The target is an Smr domain-containing protein from the Bacteroidota/Chlorobiota group.

Target sequence: MLRRPTLTDDGRAVTLDLHGARIAEAEHLARRAAQEASGAGRSTLRIVHGASTTDWDGGNRTVKTALLDLLDSGALDAWVASEHLTEGAMLLGLSASGAPDRRRLTIGDL

Starting binder sequence: RRLSFTASPDLTPEQFREKRRAFLARIARALEEDGKVIYTVEVPDDDGDEEFFEALNREMQAIYLELLRR

Modelled complex:
Amino acid sequence: MLRRPTLTDDGRAVTLDLHGARIAEAEHLARRAAQEASGAGRSTLRIVHGASTTDWDGGNRTVKTALLDLLDSGALDAWVASEHLTEGAMLLGLSASGAPDRRRLTIGDL
Amino acid sequence: RRLSFTASPDLTPEQFREKRRAFLARIARALEEDGKVIYTVEVPDDDGDEEFFEALNREMQAIYLELLRR
Repeated sequence: MLRRPTLTDDGRAVTLDLHGARIAEAEHLARRAAQEASGAGRSTLRIVHGASTTDWDGGNRTVKTALLDLLDSGALDAWVASEHLTEGAMLLGLSASGAPDRRRLTIGDL
Repeated sequence: RRLSFTASPDLTPEQFREKRRAFLARIARALEEDGKVIYTVEVPDDDGDEEFFEALNREMQAIYLELLRR
């Protein structure tokens, strides 16, 4: 079975699984997920990108390094207020932008 | 304004709660004065890290919503 990005939303936290995404797709999905989850009043966005160490990957860009660059550039600052990085995932605290939306987000909303 | 929260694994549960409370007070002040805050979290990686992070962000969001009510 081919691995494709998925999104789950439990009304409080959103998990975006980027396994199978190309870098440009991952950057797009991460930005869109931050926008939509923040607008729906979710507290966190968990982005799963898989465990890797960037140093031994020969200097090649990966989804993880591209997302770290995206965070460092400030591109997500309108929606992301905090971060906690783990080996295989990034946990992002979202700025509140309104009351929680009862409708659950799906990958198709991105 | 940029703030940083760092938790040592050596803290007792009471010390940890006190440090968290003080940090939330700093967040609230920054939101009141600047209208926004950016912060980073460095906590020991264990089974409770994600729950702690989520709880802290829920508290931060409650502060945002209260300020918007005004």

Every structure here, and every gain, loss or lack of change, is computed rather than measured.

## Mutant 1: position 47

Problem: Binder Asp47, in the second helix, makes no lasting contact with the target. What does Asp47 to Leu do?

Solution: The mutant ranks lower than the starting design, so Asp47 stays. No reliable binding arrangement is predicted, and the original contacts do not explain the loss.

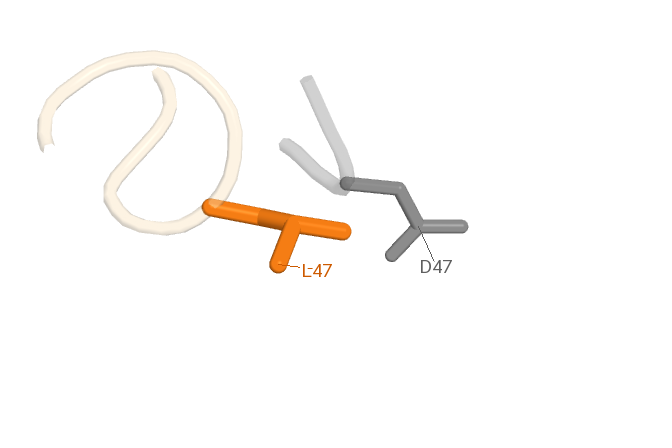
Binder Asp47 to Leu, overlaid on the earlier pose, with the old side chain gray and the new one orange; target residues, blue in close-ups, are too distant to appear. These views use one predicted model apiece and draw its polar contacts as dashes; the discussion ignores those that don't recur across predictions.

## Mutant 2: positions 39, 50, 60 and 64

Problem: Binder Tyr39, in the second strand, hydrogen-bonds to target Ala81 and Ser82. In the second helix, Glu50 forms a salt bridge with target Arg46 and touches Leu91, Met60 grazes target Ala81 and Leu94, and Tyr64 rests against target Ala96. How do Tyr39 to Ser, Glu50 to His, Met60 to Gln and Tyr64 to Phe fare together?

Solution: The calculation disfavors the set, and it is dropped. The binder's placement becomes uncertain. Losing the negative charge facing target Arg46 may contribute, but no mutation can be singled out.

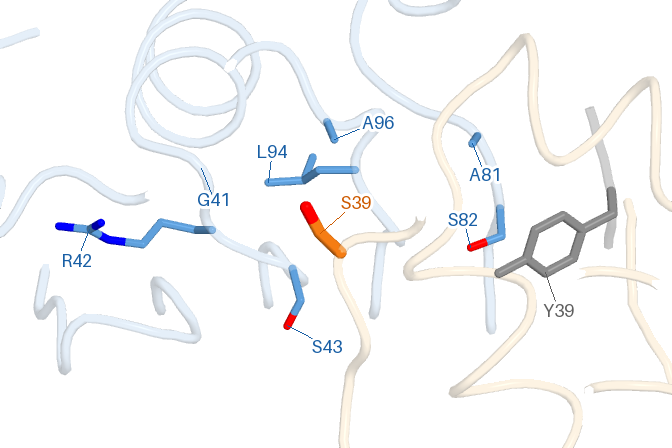
Binder Tyr39 to Ser, overlaid on the earlier pose, with target residues including Ala81 and Ser82.

## Mutant 3: positions 40, 49, 53 and 57

Problem: Binder Thr40 touches target Glu83 from the second strand. In the second helix, Asp49 meets target His84, Phe53 lies across target Ser82 to His84 and Leu91 to Gly93, and Asn57 hydrogen-bonds to target Ser82. What follows from Thr40 to Asp, Asp49 to Ser, Phe53 to Asn and Asn57 to Thr?

Solution: The modelled interaction gets weaker, and the starting design stands. No dependable complex emerges. Removing the broad Phe53 ring or placing an acid beside target Glu83 could be costly, though the effects cannot be separated.

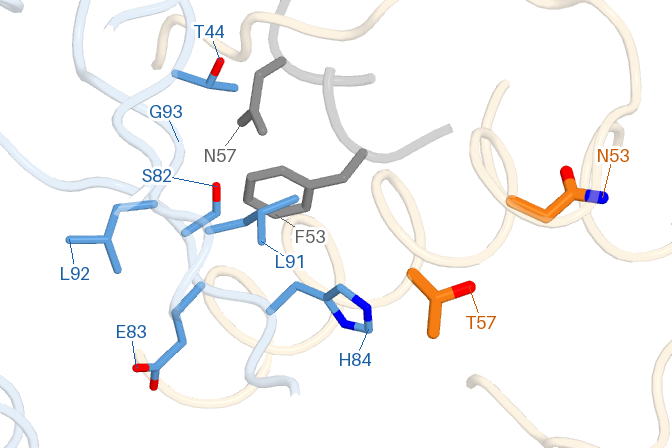
Binder Phe53 to Asn and Asn57 to Thr, overlaid on the earlier pose, with target residues including Ser82, His84 and Leu91.

## Mutant 4: position 49

Problem: Binder Asp49 leans against target His84. What is the effect of Asp49 to Gly alone?

Solution: It ranks lower and is set aside. The new contacts are uncertain. Glycine offers no side chain and tends to loosen helices, either of which may matter in this background.

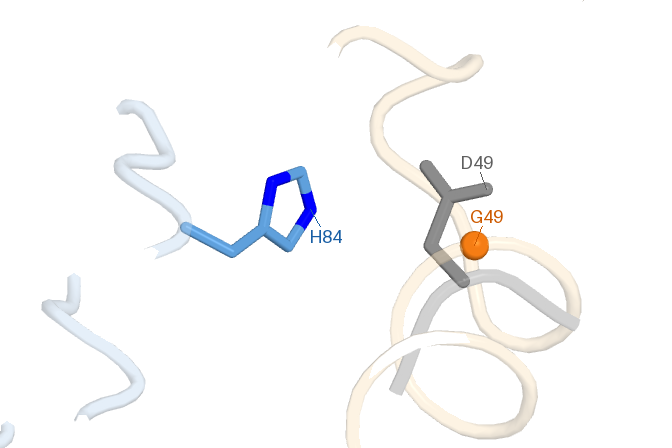
Binder Asp49 to Gly beside target His84.

## Mutant 5: position 39

Problem: Binder Tyr39 pairs its backbone with target Ala81, and both touches and hydrogen-bonds to target Ser82. How does Tyr39 to Phe, which removes the hydroxyl, compare?

Solution: The modelled interaction gets stronger, making this the best design so far. Phe39 loses the hydrogen bond to target Ser82 but still rests against it, and its backbone now pairs with target Glu83 as well as Ala81. Better strand pairing may outweigh the contacts lost elsewhere, between the second helix and target Ser43, Thr44 and Gly93.

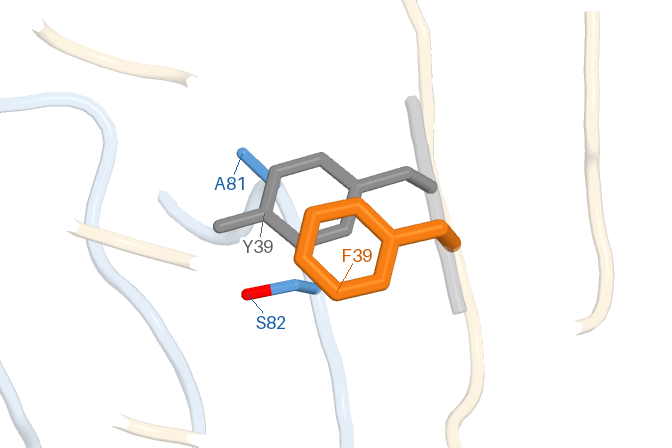
Binder Tyr39 to Phe with target Ala81 and Ser82.

## Mutant 6: position 60

Problem: Binder Met60 now only brushes target Ala81. What happens with the bulkier side chain of Met60 to Trp?

Solution: This mutant is disfavored, and Met60 remains. With no trustworthy placement, the cause is unclear; the large ring may fit poorly among its present neighbours.

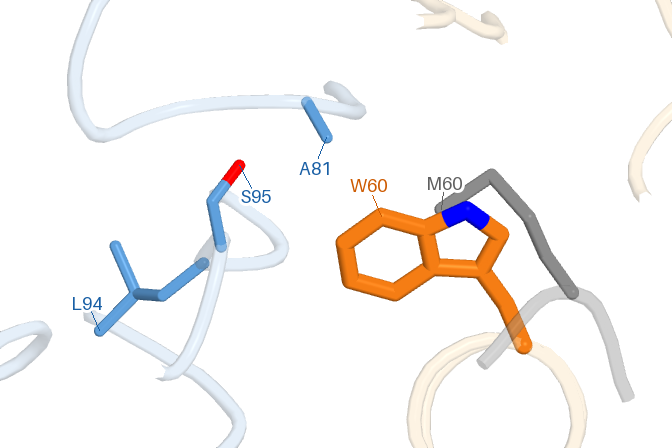
Binder Met60 to Trp with target Ala81, Leu94 and Ser95.

## Mutant 7: position 53

Problem: Binder Phe53 covers target Ser82, Glu83, His84, Leu91 and Leu92. How does Phe53 to Met, an exchange of hydrophobic side chains, fare?

Solution: It ranks far lower than the best design so far and is discarded. The binder finds no convincing position. This patch probably suits a flat, rigid ring better than a flexible chain.

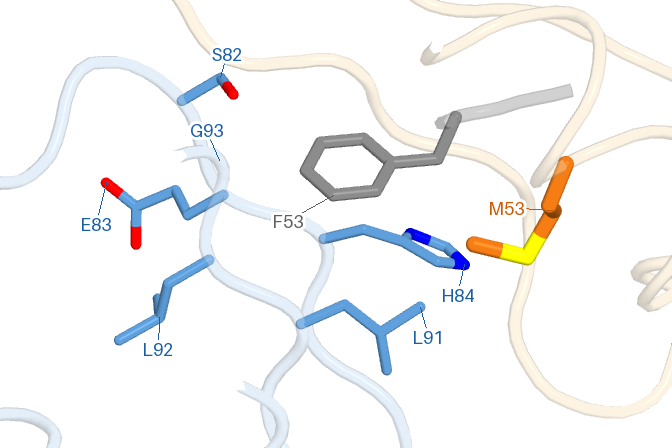
Binder Phe53 to Met, overlaid on the earlier pose, with target residues including Ser82, His84 and Leu91.

## Mutant 8: position 50

Problem: Binder Glu50 forms a salt bridge with target Arg46 and lies against target Leu91. What does Glu50 to Asp do?

Solution: The modelled interaction gets much weaker, so Glu50 stays. The new geometry is unresolved. Aspartate keeps the charge but is one methylene shorter, which suggests that reach matters for meeting the arginine and covering the leucine.

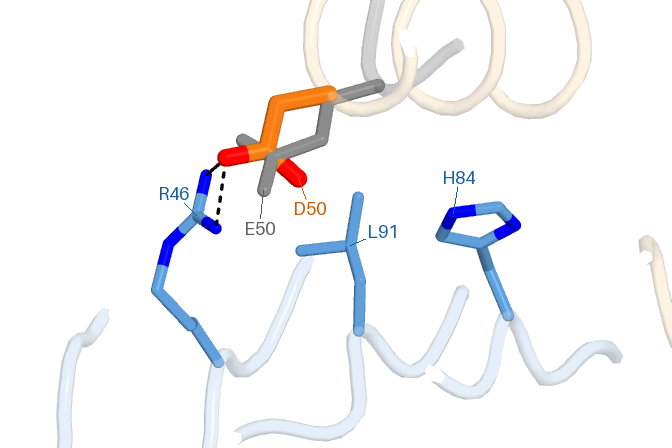
Binder Glu50 to Asp with target Arg46, His84 and Leu91.

## Mutant 9: position 41

Problem: Binder Val41, in the second strand, hydrogen-bonds through its backbone to target Glu83 and His84 and sits against the latter. How does Val41 to His rank?

Solution: Far lower, and Val41 is retained. No reliable complex is predicted. Valine's branched side chain favors strand geometry, so a larger, polar histidine may disturb the backbone pairing.

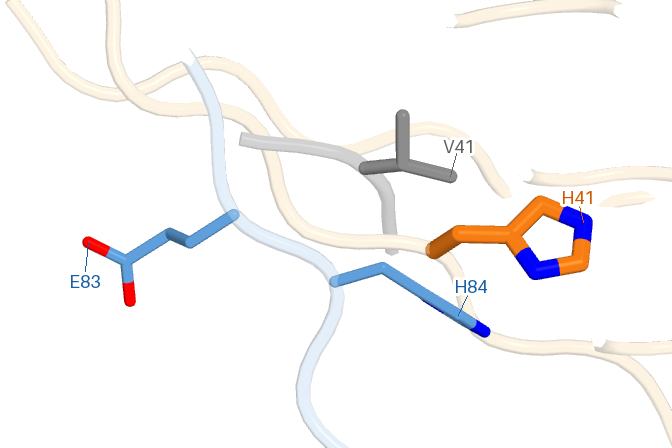
Binder Val41 to His with target Glu83 and His84.

## Mutant 10: positions 49, 57 and 59

Problem: In the binder's second helix, Asp49 now touches and hydrogen-bonds to target His84, Asn57 hydrogen-bonds to target Ser82, and Glu59 has no regular target partner. What comes of Asp49 to Gly, Asn57 to His and Glu59 to Gly?

Solution: The calculation favors the combination, and all three mutations are carried forward. His57 keeps the bond to target Ser82, lies against Gly93 and Leu94, and hydrogen-bonds to the Leu94 backbone. Binder Gly49 only skims target His84, Gly59 makes no lasting contact, and Met60 settles against target Ala81. Since Gly49 alone ranks lower in mutant 4, the histidine's added contacts may be offsetting a cost, but this mutant cannot establish that.

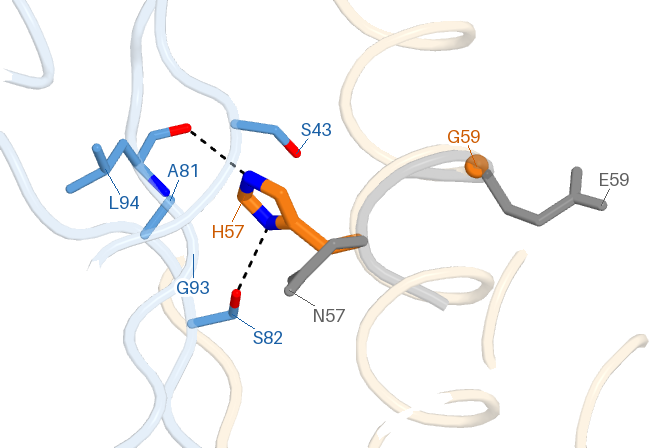
Binder Asn57 to His and Glu59 to Gly with target residues including Ser82, Gly93 and Leu94.

## Mutant 11: positions 17, 36, 60 and 61

Problem: Binder Arg17, in the first helix, has no lasting target contact, while Lys36, in a loop, hydrogen-bonds to the backbone of target Asp77. In the second helix, Met60 touches target Ala81 and Gln61 hydrogen-bonds to the backbone of target Leu94. How do Arg17 to Glu, Lys36 to Arg, Met60 to Trp and Gln61 to Glu fare?

Solution: Together they rank higher and give the best design so far. Glu17 remains without a target partner, and Arg36 preserves the bond to target Asp77. Trp60 spans target Ala81 and Ser95, Glu61 hydrogen-bonds to target Ser43, and binder His57 gains a bond to that serine's backbone. Trp60 is disfavored in mutant 6, so either its new surroundings suit it better or the other mutations compensate.

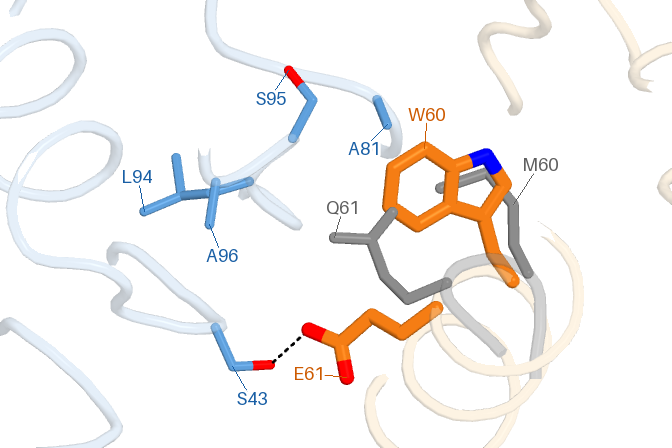
Binder Met60 to Trp and Gln61 to Glu with target residues including Ser43, Ala81 and Ser95.

## Mutant 12: position 53

Problem: Binder Phe53 still covers target Ser82 to His84, Leu91 and Leu92. What is the effect of Phe53 to Tyr?

Solution: The calculation strongly disfavors it, and Phe53 stays. The binder cannot be placed with confidence. The added hydroxyl probably lacks room or a hydrogen-bonding partner in this patch.

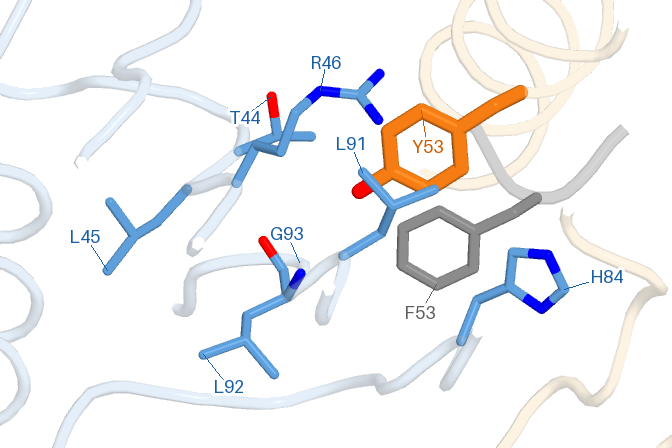
Binder Phe53 to Tyr, overlaid on the earlier pose, with target residues including Arg46, His84, Leu91 and Leu92.

## Mutant 13: position 45

Problem: Binder Asp45, in a loop, touches target Thr86 and hydrogen-bonds to the backbone of target Glu87. What does Asp45 to His do?

Solution: The modelled interaction gets much weaker, and the mutation is dropped. His45 holds no lasting contact with the target. A compact carboxylate is well suited to accepting a backbone hydrogen bond, a role the ring apparently cannot fill.

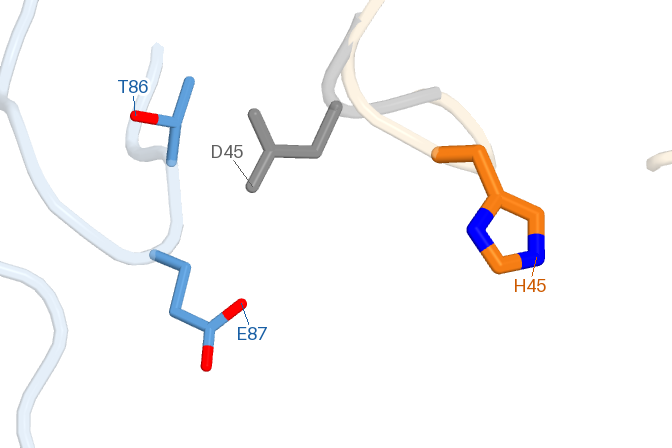
Binder Asp45 to His with target Thr86 and Glu87.

## Mutant 14: position 57

Problem: Binder His57 hydrogen-bonds to target Ser82 and the backbones of Ser43 and Leu94, while resting against Gly93 and Leu94. How does His57 to Asn, restoring the starting residue, compare?

Solution: The reversal ranks far lower, so His57 is kept. Although the new contacts are uncertain, this single mutation shows that histidine matters to the prediction in this background. Its ring likely bridges partners that the smaller asparagine cannot reach together.

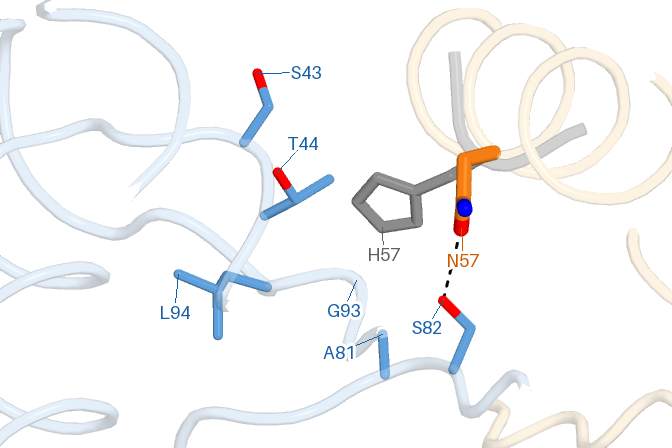
Binder His57 to Asn with target residues including Ser43, Ser82, Gly93 and Leu94.

## Mutant 15: position 45

Problem: Binder Asp45 retains its contacts with target Thr86 and Glu87. What about Asp45 to Tyr?

Solution: Tyrosine is disfavored, leaving Asp45 in place. Like histidine, it makes no persistent target contact, supporting the inference that this target loop prefers a small hydrogen-bond acceptor.

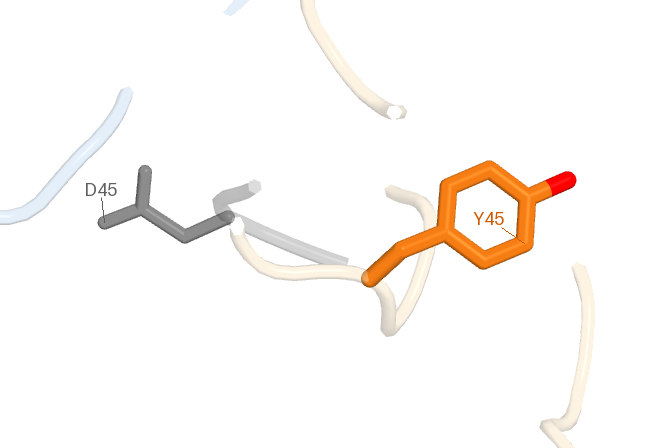
Binder Asp45 to Tyr, with the old binder overlaid on the new pose and no target residue near enough to draw.

## Mutant 16: position 28

Problem: Binder Ala28, in the first helix, has no regular target partner. What follows from Ala28 to Arg?

Solution: The modelled interaction gets stronger, and Arg28 joins the best design so far. It makes no lasting target contact either, so contacts do not explain the gain. An effect on the binder's fold or overall charge is possible.

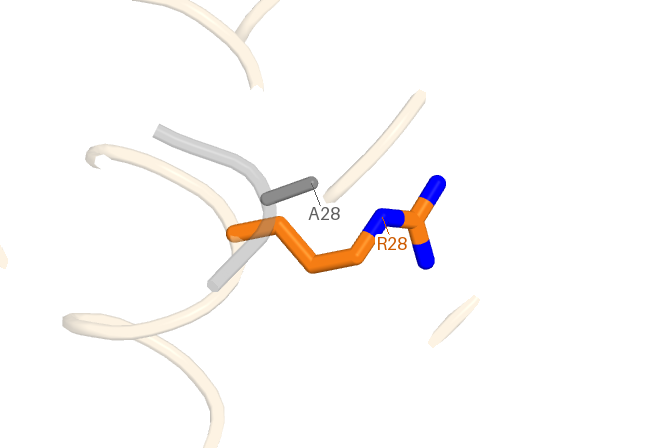
Binder Ala28 to Arg, with no target residue near enough to draw.

## Mutant 17: positions 36, 39, 43 and 53

Problem: Binder Arg36 hydrogen-bonds to the backbone of target Asp77, and Phe39 pairs with target Ala81 and Glu83. Binder Val43, in a loop, grazes target His84, and Phe53 covers the patch around target His84 and Leu91. How do Arg36 to Tyr, Phe39 to Ile, Val43 to Ser and Phe53 to Asn fare?

Solution: The mutant ranks far lower, and none of its mutations is kept. No dependable binding arrangement emerges. Given mutants 7 and 12, losing Phe53 is a plausible cause, though the other mutations may contribute.

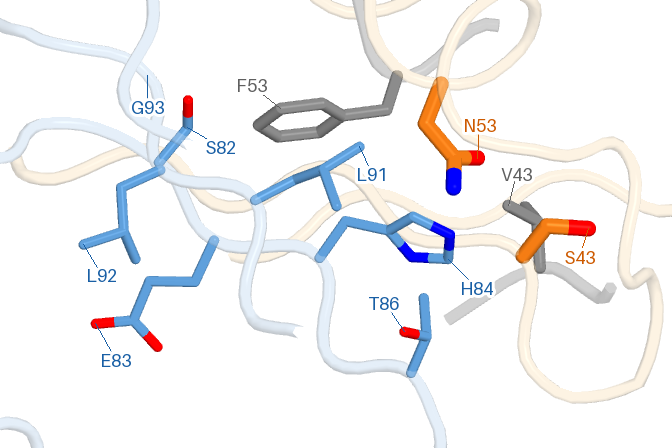
Binder Phe53 to Asn and Val43 to Ser, overlaid on the earlier pose, with target residues including His84, Thr86 and Leu91.

## What the predictions favor

The best design overall is mutant 16, which ranks far higher than the start. It combines the mutations of mutants 5, 10, 11 and 16.

Final binder sequence: RRLSFTASPDLTPEQFEEKRRAFLARIRRALEEDGRVIFTVEVPDDDGGEEFFEALHRGWEAIYLELLRR

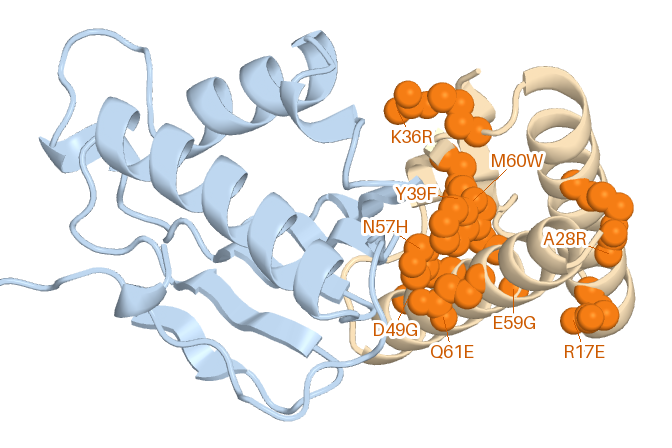
The whole final complex, with the target pale blue, the binder pale orange and side chains that differ from the start as orange spheres.

The predictions favor a binder that pairs a strand with target Ala81 to His84 and lays a helix alongside. On the binder strand, they prefer phenylalanine to tyrosine at 39 and valine to histidine at 41, with Ile38 resting against target Asp77 and Ala81.

On the binder helix, they favor an acid long enough to reach target Arg46 at 50, an unsubstituted phenyl ring at 53, and a histidine at 57 linking target Ser43, Ser82 and Leu94. Binder Trp60 and Glu61 add contacts with target Ser95 and Ser43, but are favored only as part of a combination. At the edges, binder Asp45 supplies a small acceptor for the target Glu87 backbone, Arg36 bonds to the target Asp77 backbone, and Arg2, never mutated, forms salt bridges with target Asp77 and Glu83.

The calculations argue against shortening binder Glu50, making position 53 flexible or polar, returning His57 to asparagine, and putting bulky polar rings at 41 or 45. Even a methylene or a hydroxyl can matter greatly to the predicted fit against this target.